User: A tryptophan on the first helix of profilin lies in the site my nanobody is modelled against. The target is this actin-binding protein, from Euthyneura.

Target sequence: MSAWDAYIQNMKTSGLHVCGIYGLEGSAWAQTPEIKASQQEIAAIVSGIHSQNFSNGVQIGGVRYTVIRYFSDTVTAKCRGAAKEEENYLVHAALAKTCIIIGGMCGPSERDTAKIVEDIRDYLVRSNF

Starting nanobody: EVQLLESGGGEVQPGGSLRLSCAASGFTFSLSIMHWYRQAPGKQREWVSTIADPAHPRYASSVKGRFTISRDNAKNTLYLQMSSLRAEDTAVYYCAKSKLSGGRVTEDKYWGQGTLVTVKP

Predicted complex (target, then binder):
């Protein structure tokens, strides 16, 4: 257990069903086990944000997500083909200086996903991460 | 109640070394982001180093390569190993704990009382 687990728990308490904090090369610093993200999948998201190119979409836990929008340091994507409908997450990923924060939820509060993730990202940037 | 007690400050010659300690109580130390700050006379408090987990410490550019932050979660203690000390490192050094409350993150921190480090000319 590390200090990162407190931030995972904070995001879950705010309503996220899955979340994680990863190094820019894709290694997990902490995550909910349900996110099932591989190092390669996370590294591809980081690369997509850096290159501003998501022509191959986003994949997390072997599941393809359709990119809805992206900005200079973020991407938002939605899954529609999960085995369980409640796992059709809306996910948001936001870059900090040394890590990337990813979170997702499914349901009527999905629109809150970006704010929850970006609030944590902004705090970690201010803490020099 | 959160308590942070710094120790290990003192006088040292340029090029010397000191190890600062911060004894923590009143919270779950292992789950907290911990920091060192410093304040030289007449200056604003400035960030020195931050640790969440041991694999990813962060340092201000002015101290990188000279200072090492570490923590001992079994002893609830934060450390700053300082080496190659310079006159400009003279300051009161503060231990700080990030505040994370409820479902909201906050910029506020809990602060220790500080320990004085003097690097003689």
């Amino acid at each position: 257990m590390s200090a990162w687990d407190a931030y995972i728990q904070n995001m879950k308490t705010s309503g996220l069903h899955v979340c994680g904090i990863y190094g820019l090369e894709g290694s997990a610093w902490a995550q909910t086990p349900e996110i099932k993200a591989s190092q390669q999948e996370i590294a591809a998201i980081v690369s997509g944000i850096h290159s501003q190119n998501f022509s191959n979409g986003v994949q997390i836990g072997g599941v393809r997500y359709t990119v809805i929008r992206y900005f200079s340091d973020t991407v938002t994507a939605k899954c529609r083909g999960a085995a369980k409908e409640e796992e059709n997450y809306l996910v948001h990923a936001a870059l900090a200086k040394t890590c990337i924060i990813i979170g997702g939820m499914c349901g009527p509060s999905e629109r809150d996903t970006a704010k929850i993730v970006e609030d944590i990202r902004d705090y970690l940037v201010r803490s020099n991460f | 109640e959160v308590q942070l007690l710094e120790s290990g400050g003192g006088e040292v010659q340029p090029g010397g070394s000191l190890r600062l300690s911060c004894a923590a109580s009143g919270f779950t130390f292992s789950l907290s982001i911990m920091h060192w700050y410093r304040q030289a006379p007449g200056k604003q408090r400035e960030w020195v180093s931050t640790i969440a987990d041991p694999a990813h410490p962060r340092y201000a550019s002015s101290v990188k390569g000279r200072f090492t932050i570490s923590r001992d979660n079994a002893k609830n203690t934060l450390y700053l190993q300082m080496s190659s000390l310079r006159a400009e490192d003279t300051a009161v050094y503060y231990c700080a704990k990030s505040k994370l409350s409820g479902g909201r993150v906050t910029e506020d921190k809990y602060w220790g009382q500080g320990t004085l480090v003097t690097v003689k000319p």

How should I read the effects of mutations?

Reply: Every structure and change in binding here is predicted, not measured. Numbering runs sequentially along each chain rather than by an antibody scheme, and that target tryptophan is Trp4. Each variant is compared with the parent sequence, the best design up to that point.

User: In the binder's CDR2, Arg58 lies against target Thr98, Asn128 and Phe129 and hydrogen-bonds to the Asn128 backbone. Is arginine 58 to leucine an upgrade?

Reply: No, it's a large predicted downgrade. Leu58 keeps only the Phe129 contact, and binder Ser30 loses its hydrogen bond to target Ala3. Leucine probably lacks the reach and hydrogen-bond donors this spot calls for.

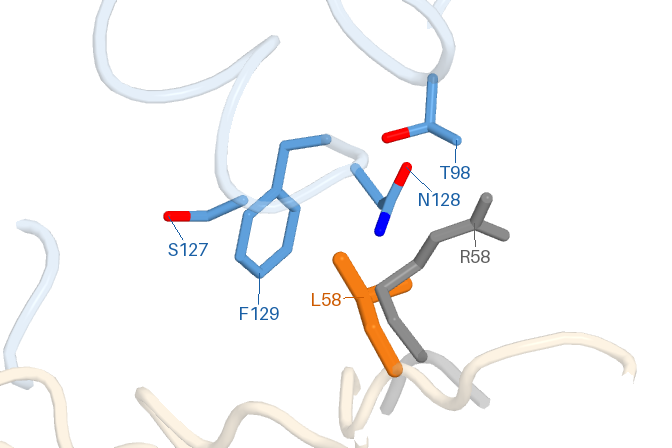
Arginine 58 to leucine, with the old side chain gray, the new one orange, and target Thr98, Ser127, Asn128 and Phe129 blue. Only one of the repeated predictions is pictured each time, with dashes for its possible hydrogen bonds; the text goes by what most predictions agree on, which may be fewer bonds.

User: Thr50, also in CDR2, rests on target Phe129. Suppose threonine 50 to methionine were introduced. What would happen to binding?

Reply: It would probably weaken a great deal. The variant has no reliable modelled placement, so its contacts are unknown. The longer side chain may not fit beside Phe129.

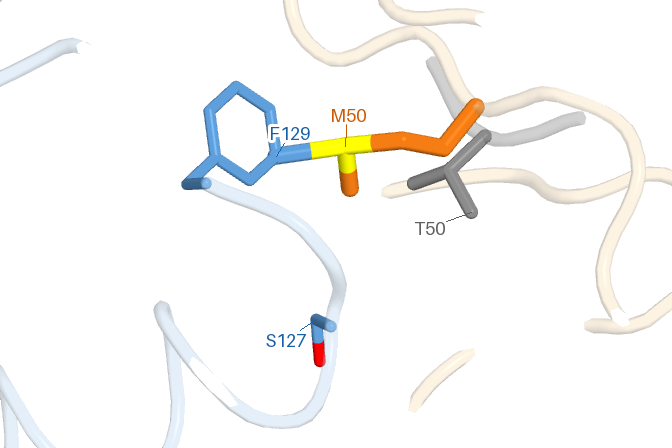
Threonine 50 to methionine, near target Ser127 and Phe129.

User: At that same contact with Phe129, does threonine 50 to phenylalanine help or hurt?

Reply: It hurts badly in the prediction, and no trustworthy pose emerges. Two aromatic rings can pack well together, but there may be no room for the second.

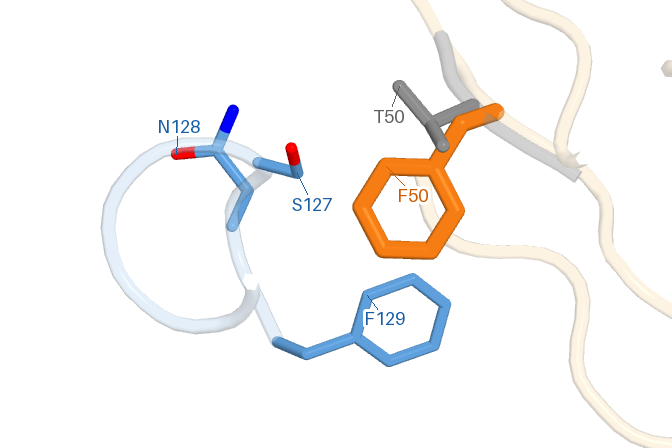
Threonine 50 to phenylalanine, near target Ser127, Asn128 and Phe129.

User: In CDR2, Ala52 touches target Trp4, while His56 contacts and hydrogen-bonds to target Trp29. Is alanine 52 to methionine with histidine 56 to methionine an upgrade?

Reply: No, it's a steep computed downgrade, with the binder's placement uncertain. Crowding at Trp4 or losing the bond to Trp29 could be responsible, but the two mutations can't be separated.

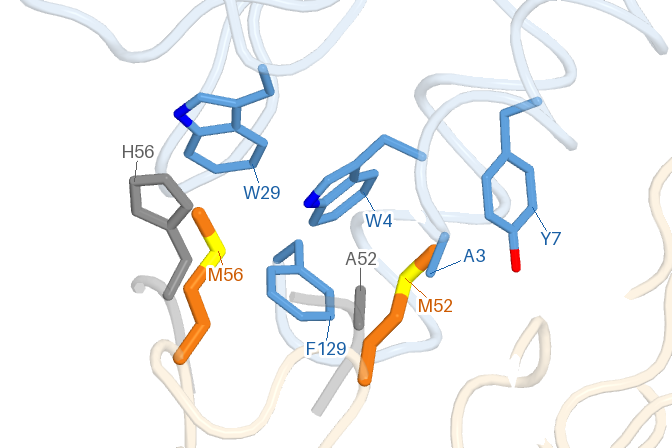
Alanine 52 to methionine and histidine 56 to methionine, with target Trp4, Trp29 and their neighbors.

User: Val105 in CDR3 sits against target Tyr7 and Tyr123. What would valine 105 to isoleucine do to binding?

Reply: Little change is expected. Ile105 keeps Tyr123 and exchanges Tyr7 for target Asn10 and Ile120, apparently an even trade. The starting design remains the parent sequence.

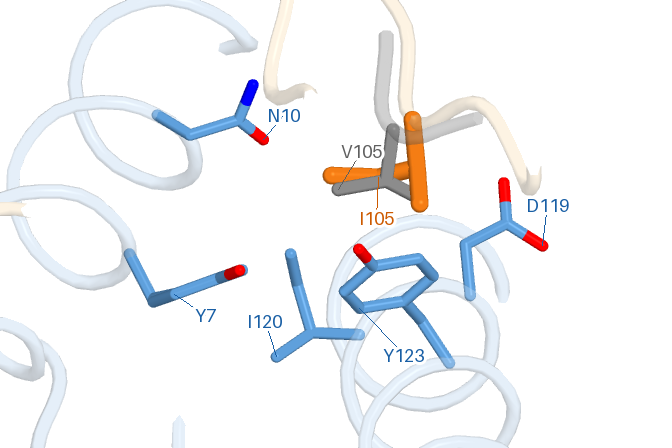
Valine 105 to isoleucine, among target Tyr7, Asn10, Asp119, Ile120 and Tyr123.

User: Ser30 in CDR1 shares a backbone-to-backbone hydrogen bond with target Ala3. Does serine 30 to asparagine help or hurt?

Reply: It's predicted to help, and Asn30 joins the parent sequence. The backbone bond persists, and binder Ser98 now also leans on target Tyr123. The new side chain adds no contact of its own, so the cause is unclear.

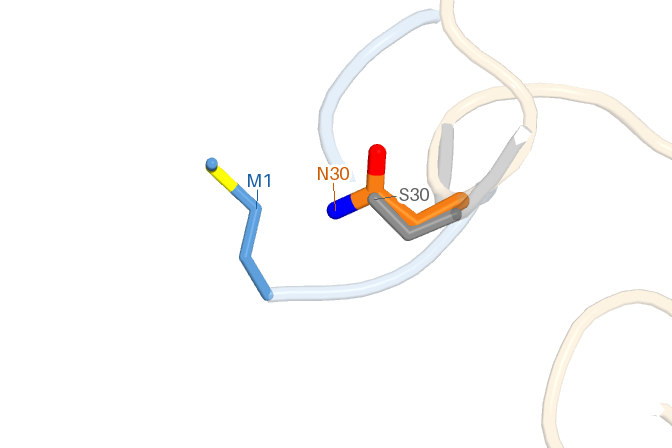
Serine 30 to asparagine, beside target Met1.

User: His35 in CDR1 touches target Ser127, and binder Thr50 still meets Phe129. Is histidine 35 to asparagine plus threonine 50 to histidine an upgrade?

Reply: No, it's a major predicted downgrade, without a dependable structure. Extra bulk at position 50 would fit the earlier results, though losing His35 may also matter.

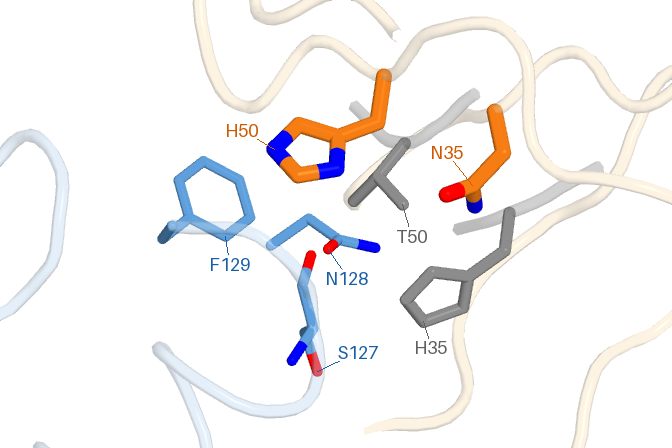
Histidine 35 to asparagine and threonine 50 to histidine, near target Ser127, Asn128 and Phe129.

User: Leu100 in CDR3 lies across target Ala6, Tyr7 and Asn10. Suppose leucine 100 to proline were introduced. What would happen?

Reply: Binding is expected to weaken. Pro100 leaves those residues and only grazes target Tyr123. Binder Ser101 picks up Tyr7, while binder Ser98 moves its hydrogen bond from Tyr123 to target Ser127. Proline likely both covers less of the helix and reshapes the loop.

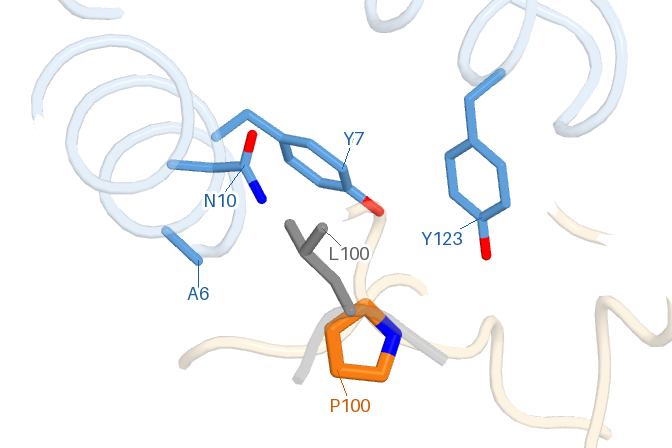
Leucine 100 to proline, with target Ala6, Tyr7, Asn10 and Tyr123.

User: In the parent sequence, binder Ala52 touches target Trp4 and Phe129. Does alanine 52 to valine help or hurt?

Reply: It hurts predicted binding severely. Val52 keeps both contacts and adds target Ala3, but binder Ile33, Ser98 and Leu100 lose their packing against target Phe129, Tyr123 and Ala6, respectively. The branched side chain may prop the two surfaces apart.

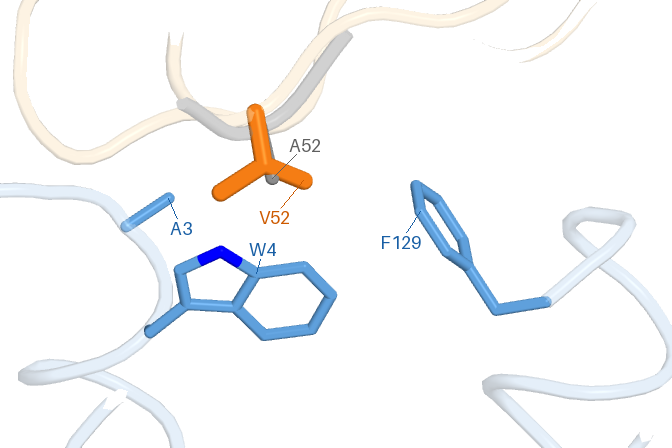
Alanine 52 to valine, beside target Ala3, Trp4 and Phe129.

User: Lys109 in CDR3 has no consistent contact with the target. Is lysine 109 to proline an upgrade?

Reply: No, it's a modelled downgrade. Pro109 has no consistent contact either, so the interface doesn't explain the result. Proline restricts the backbone and removes an amide hydrogen, which might disturb the base of the loop.

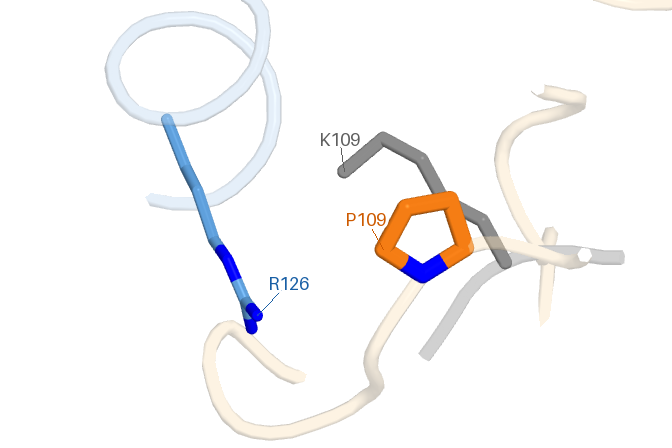
Lysine 109 to proline, with target Arg126.

User: Ile33 in CDR1 contacts target Tyr7 and Phe129. What would happen with isoleucine 33 to methionine?

Reply: Binding is expected to improve, and Met33 is carried forward. It retains both contacts and reaches target Trp4, while binder Val105 regains Tyr7 and binder Ser98 stops packing against Tyr123. A flexible, unbranched side chain plausibly fits better among the three aromatic rings.

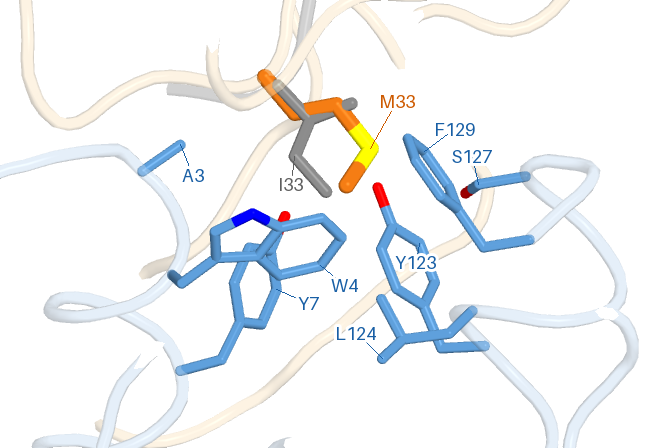
Isoleucine 33 to methionine, amid target residues including Trp4, Tyr7 and Phe129.

User: In CDR3, Val105 now touches target Tyr7, Ile120 and Tyr123, and Glu107 forms a salt bridge with target Arg126. Does valine 105 to leucine with glutamate 107 to aspartate help or hurt?

Reply: The pair helps in the prediction, and both enter the parent sequence. Leu105 gives up Tyr7 for target Asp119 and keeps Ile120 and Tyr123. Asp107 preserves the packing and salt bridge with Arg126. The loop may sit better along that helix, but neither mutation can be credited alone.

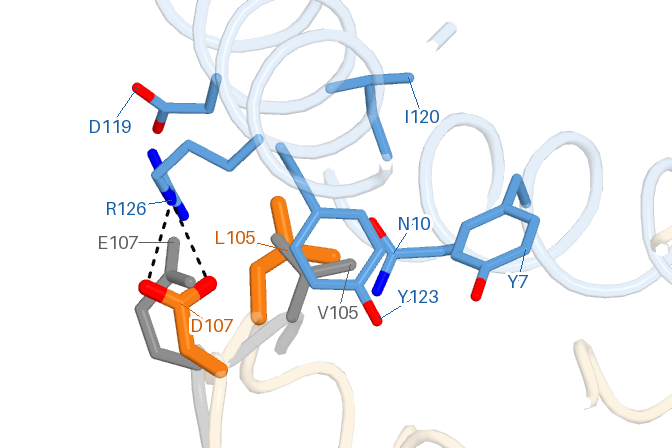
Valine 105 to leucine and glutamate 107 to aspartate, with target residues including Asp119, Ile120, Tyr123 and Arg126.

User: Binder Asn30 has its backbone bond to Ala3, and Gly103 in CDR3 just brushes target Asn10. Is asparagine 30 to serine with glycine 103 to threonine an upgrade?

Reply: No, it's a predicted sideways move, so neither is kept. Ser30 retains the bond, and Thr103 touches target Thr13 while its backbone hydrogen-bonds to Asn10. Those additions might offset giving up asparagine, or both effects may be small here.

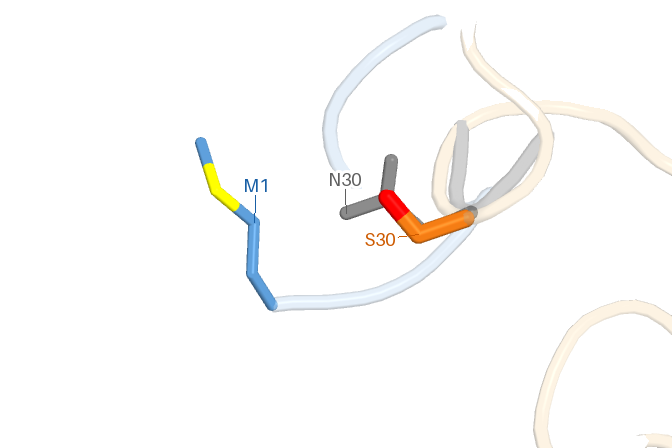
Asparagine 30 to serine, beside target Met1.

User: Suppose threonine 50 to tyrosine were introduced where the binder meets target Phe129. What would happen?

Reply: Computed binding falls sharply, and the pose is too uncertain to read. Every larger residue tried here accompanies the same result, suggesting a tight space.

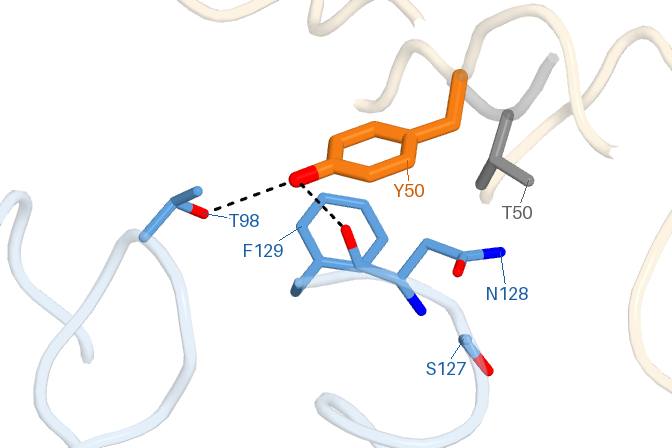
Threonine 50 to tyrosine, near target Thr98, Ser127, Asn128 and Phe129.

User: Thr106 in CDR3 makes only glancing contact with target Tyr123. Does threonine 106 to serine help or hurt?

Reply: Neither, by the prediction, so Thr106 stays. Ser106 gains a backbone hydrogen bond to Tyr123, and binder Leu105 reaches target Tyr7. The contacts don't reveal why these additions bring no benefit.

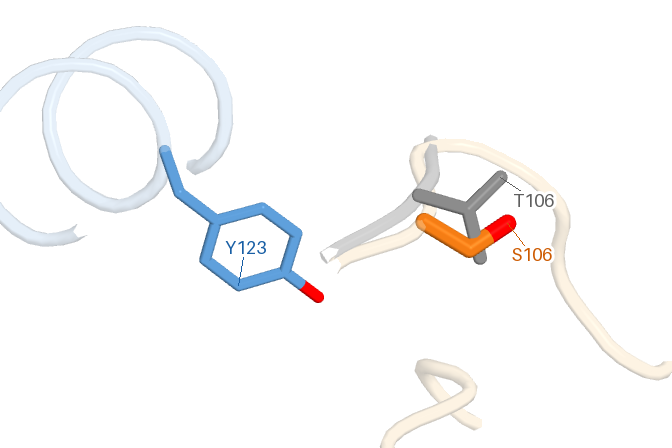
Threonine 106 to serine, beside target Tyr123.

User: Ser32 in CDR1 hardly reaches target Ala3. Binder Arg58 contacts target Thr98 and Phe129 and bonds to the Asn128 backbone. Is serine 32 to glycine with arginine 58 to tyrosine an upgrade?

Reply: No, it's a large modelled downgrade. Gly32 still skims Ala3, and Tyr58 keeps the packing but loses the hydrogen bond. Binder Asp53 also stops packing against Trp4. Leucine at 58 loses the same bond, which hints that it matters, although glycine's flexibility could contribute here.

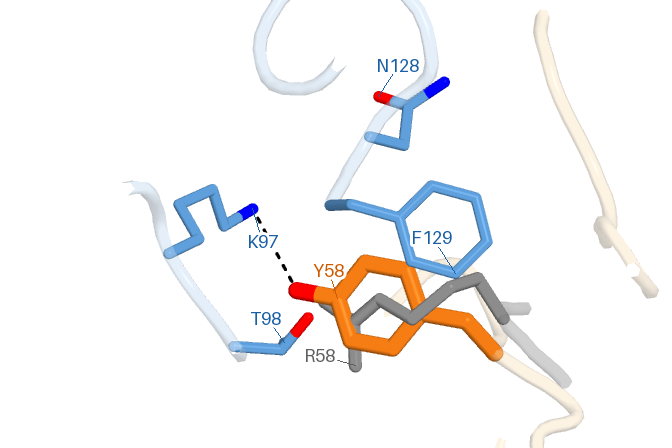
Arginine 58 to tyrosine, with target Lys97, Thr98, Asn128 and Phe129.

User: Binder Asn30 bonds to target Ala3, and binder Leu105 lies on target Asp119, Ile120 and Tyr123. Suppose asparagine 30 to tyrosine and leucine 105 to isoleucine came together. What would happen?

Reply: Predicted binding hardly changes, and the parent sequence stands. Tyr30 keeps the backbone bond and touches target Met1, which binder Leu31 releases. Ile105 swaps Asp119 for target Asn10. Both look like exchanges of one contact for another.

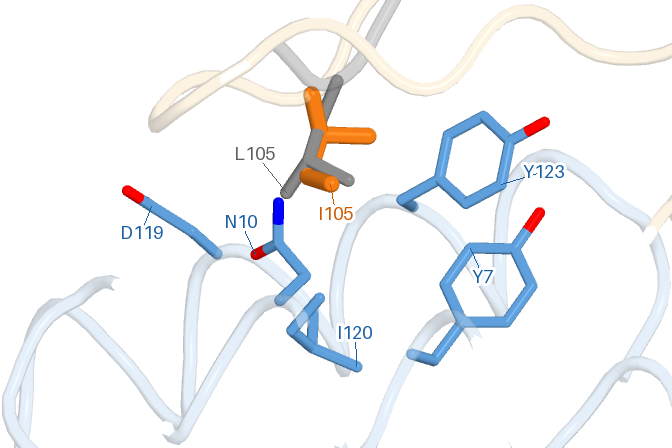
Leucine 105 to isoleucine, among target Tyr7, Asn10, Asp119, Ile120 and Tyr123.

User: Which design comes out best overall?

Reply: The one combining serine 30 to asparagine, isoleucine 33 to methionine, valine 105 to leucine and glutamate 107 to aspartate. It is predicted to bind far better than the start, and its interface is modelled with confidence.

Final nanobody: EVQLLESGGGEVQPGGSLRLSCAASGFTFNLSMMHWYRQAPGKQREWVSTIADPAHPRYASSVKGRFTISRDNAKNTLYLQMSSLRAEDTAVYYCAKSKLSGGRLTDDKYWGQGTLVTVKP

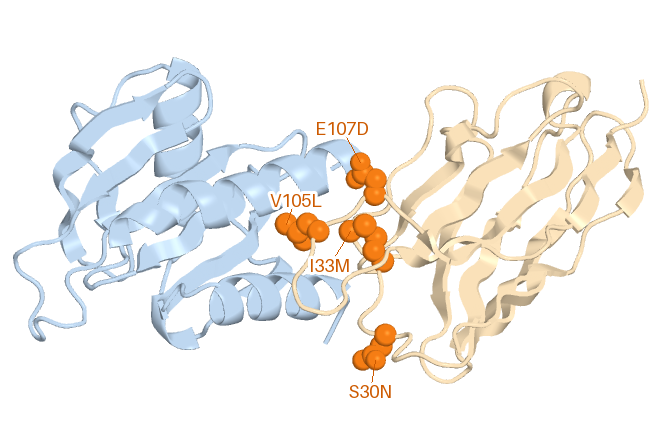
The whole final complex, with the target pale blue, the binder pale orange and side chains that differ from the start as orange spheres.

User: What does this target want from a binder?

Reply: The predictions favor a close fit around the target's aromatic Trp4, Tyr7 and Phe129. On the binder, that means flexible, hydrophobic methionine at 33, with small residues at Thr50 and Ala52. They also favor Arg58, long enough to lie against target Thr98 and Phe129 while hydrogen-bonding to the Asn128 backbone. Binder Asp53 and His56 add hydrogen bonds to target Trp4 and Trp29, though neither is tested alone.

In CDR3, they favor leucine at 100 against the target's first helix, an aliphatic residue at 105 against target Ile120 and Tyr123, and an acid at 107 facing target Arg126, with leucine and aspartate preferred as a pair. Binder position 30 bonds through its backbone and seems more tolerant, although asparagine beats serine when changed alone.

They argue against added bulk at 50 or 52, replacements that cost Arg58's hydrogen bond, and proline at 100 or 109. An extra contact is not enough by itself to improve predicted binding, especially when it displaces others.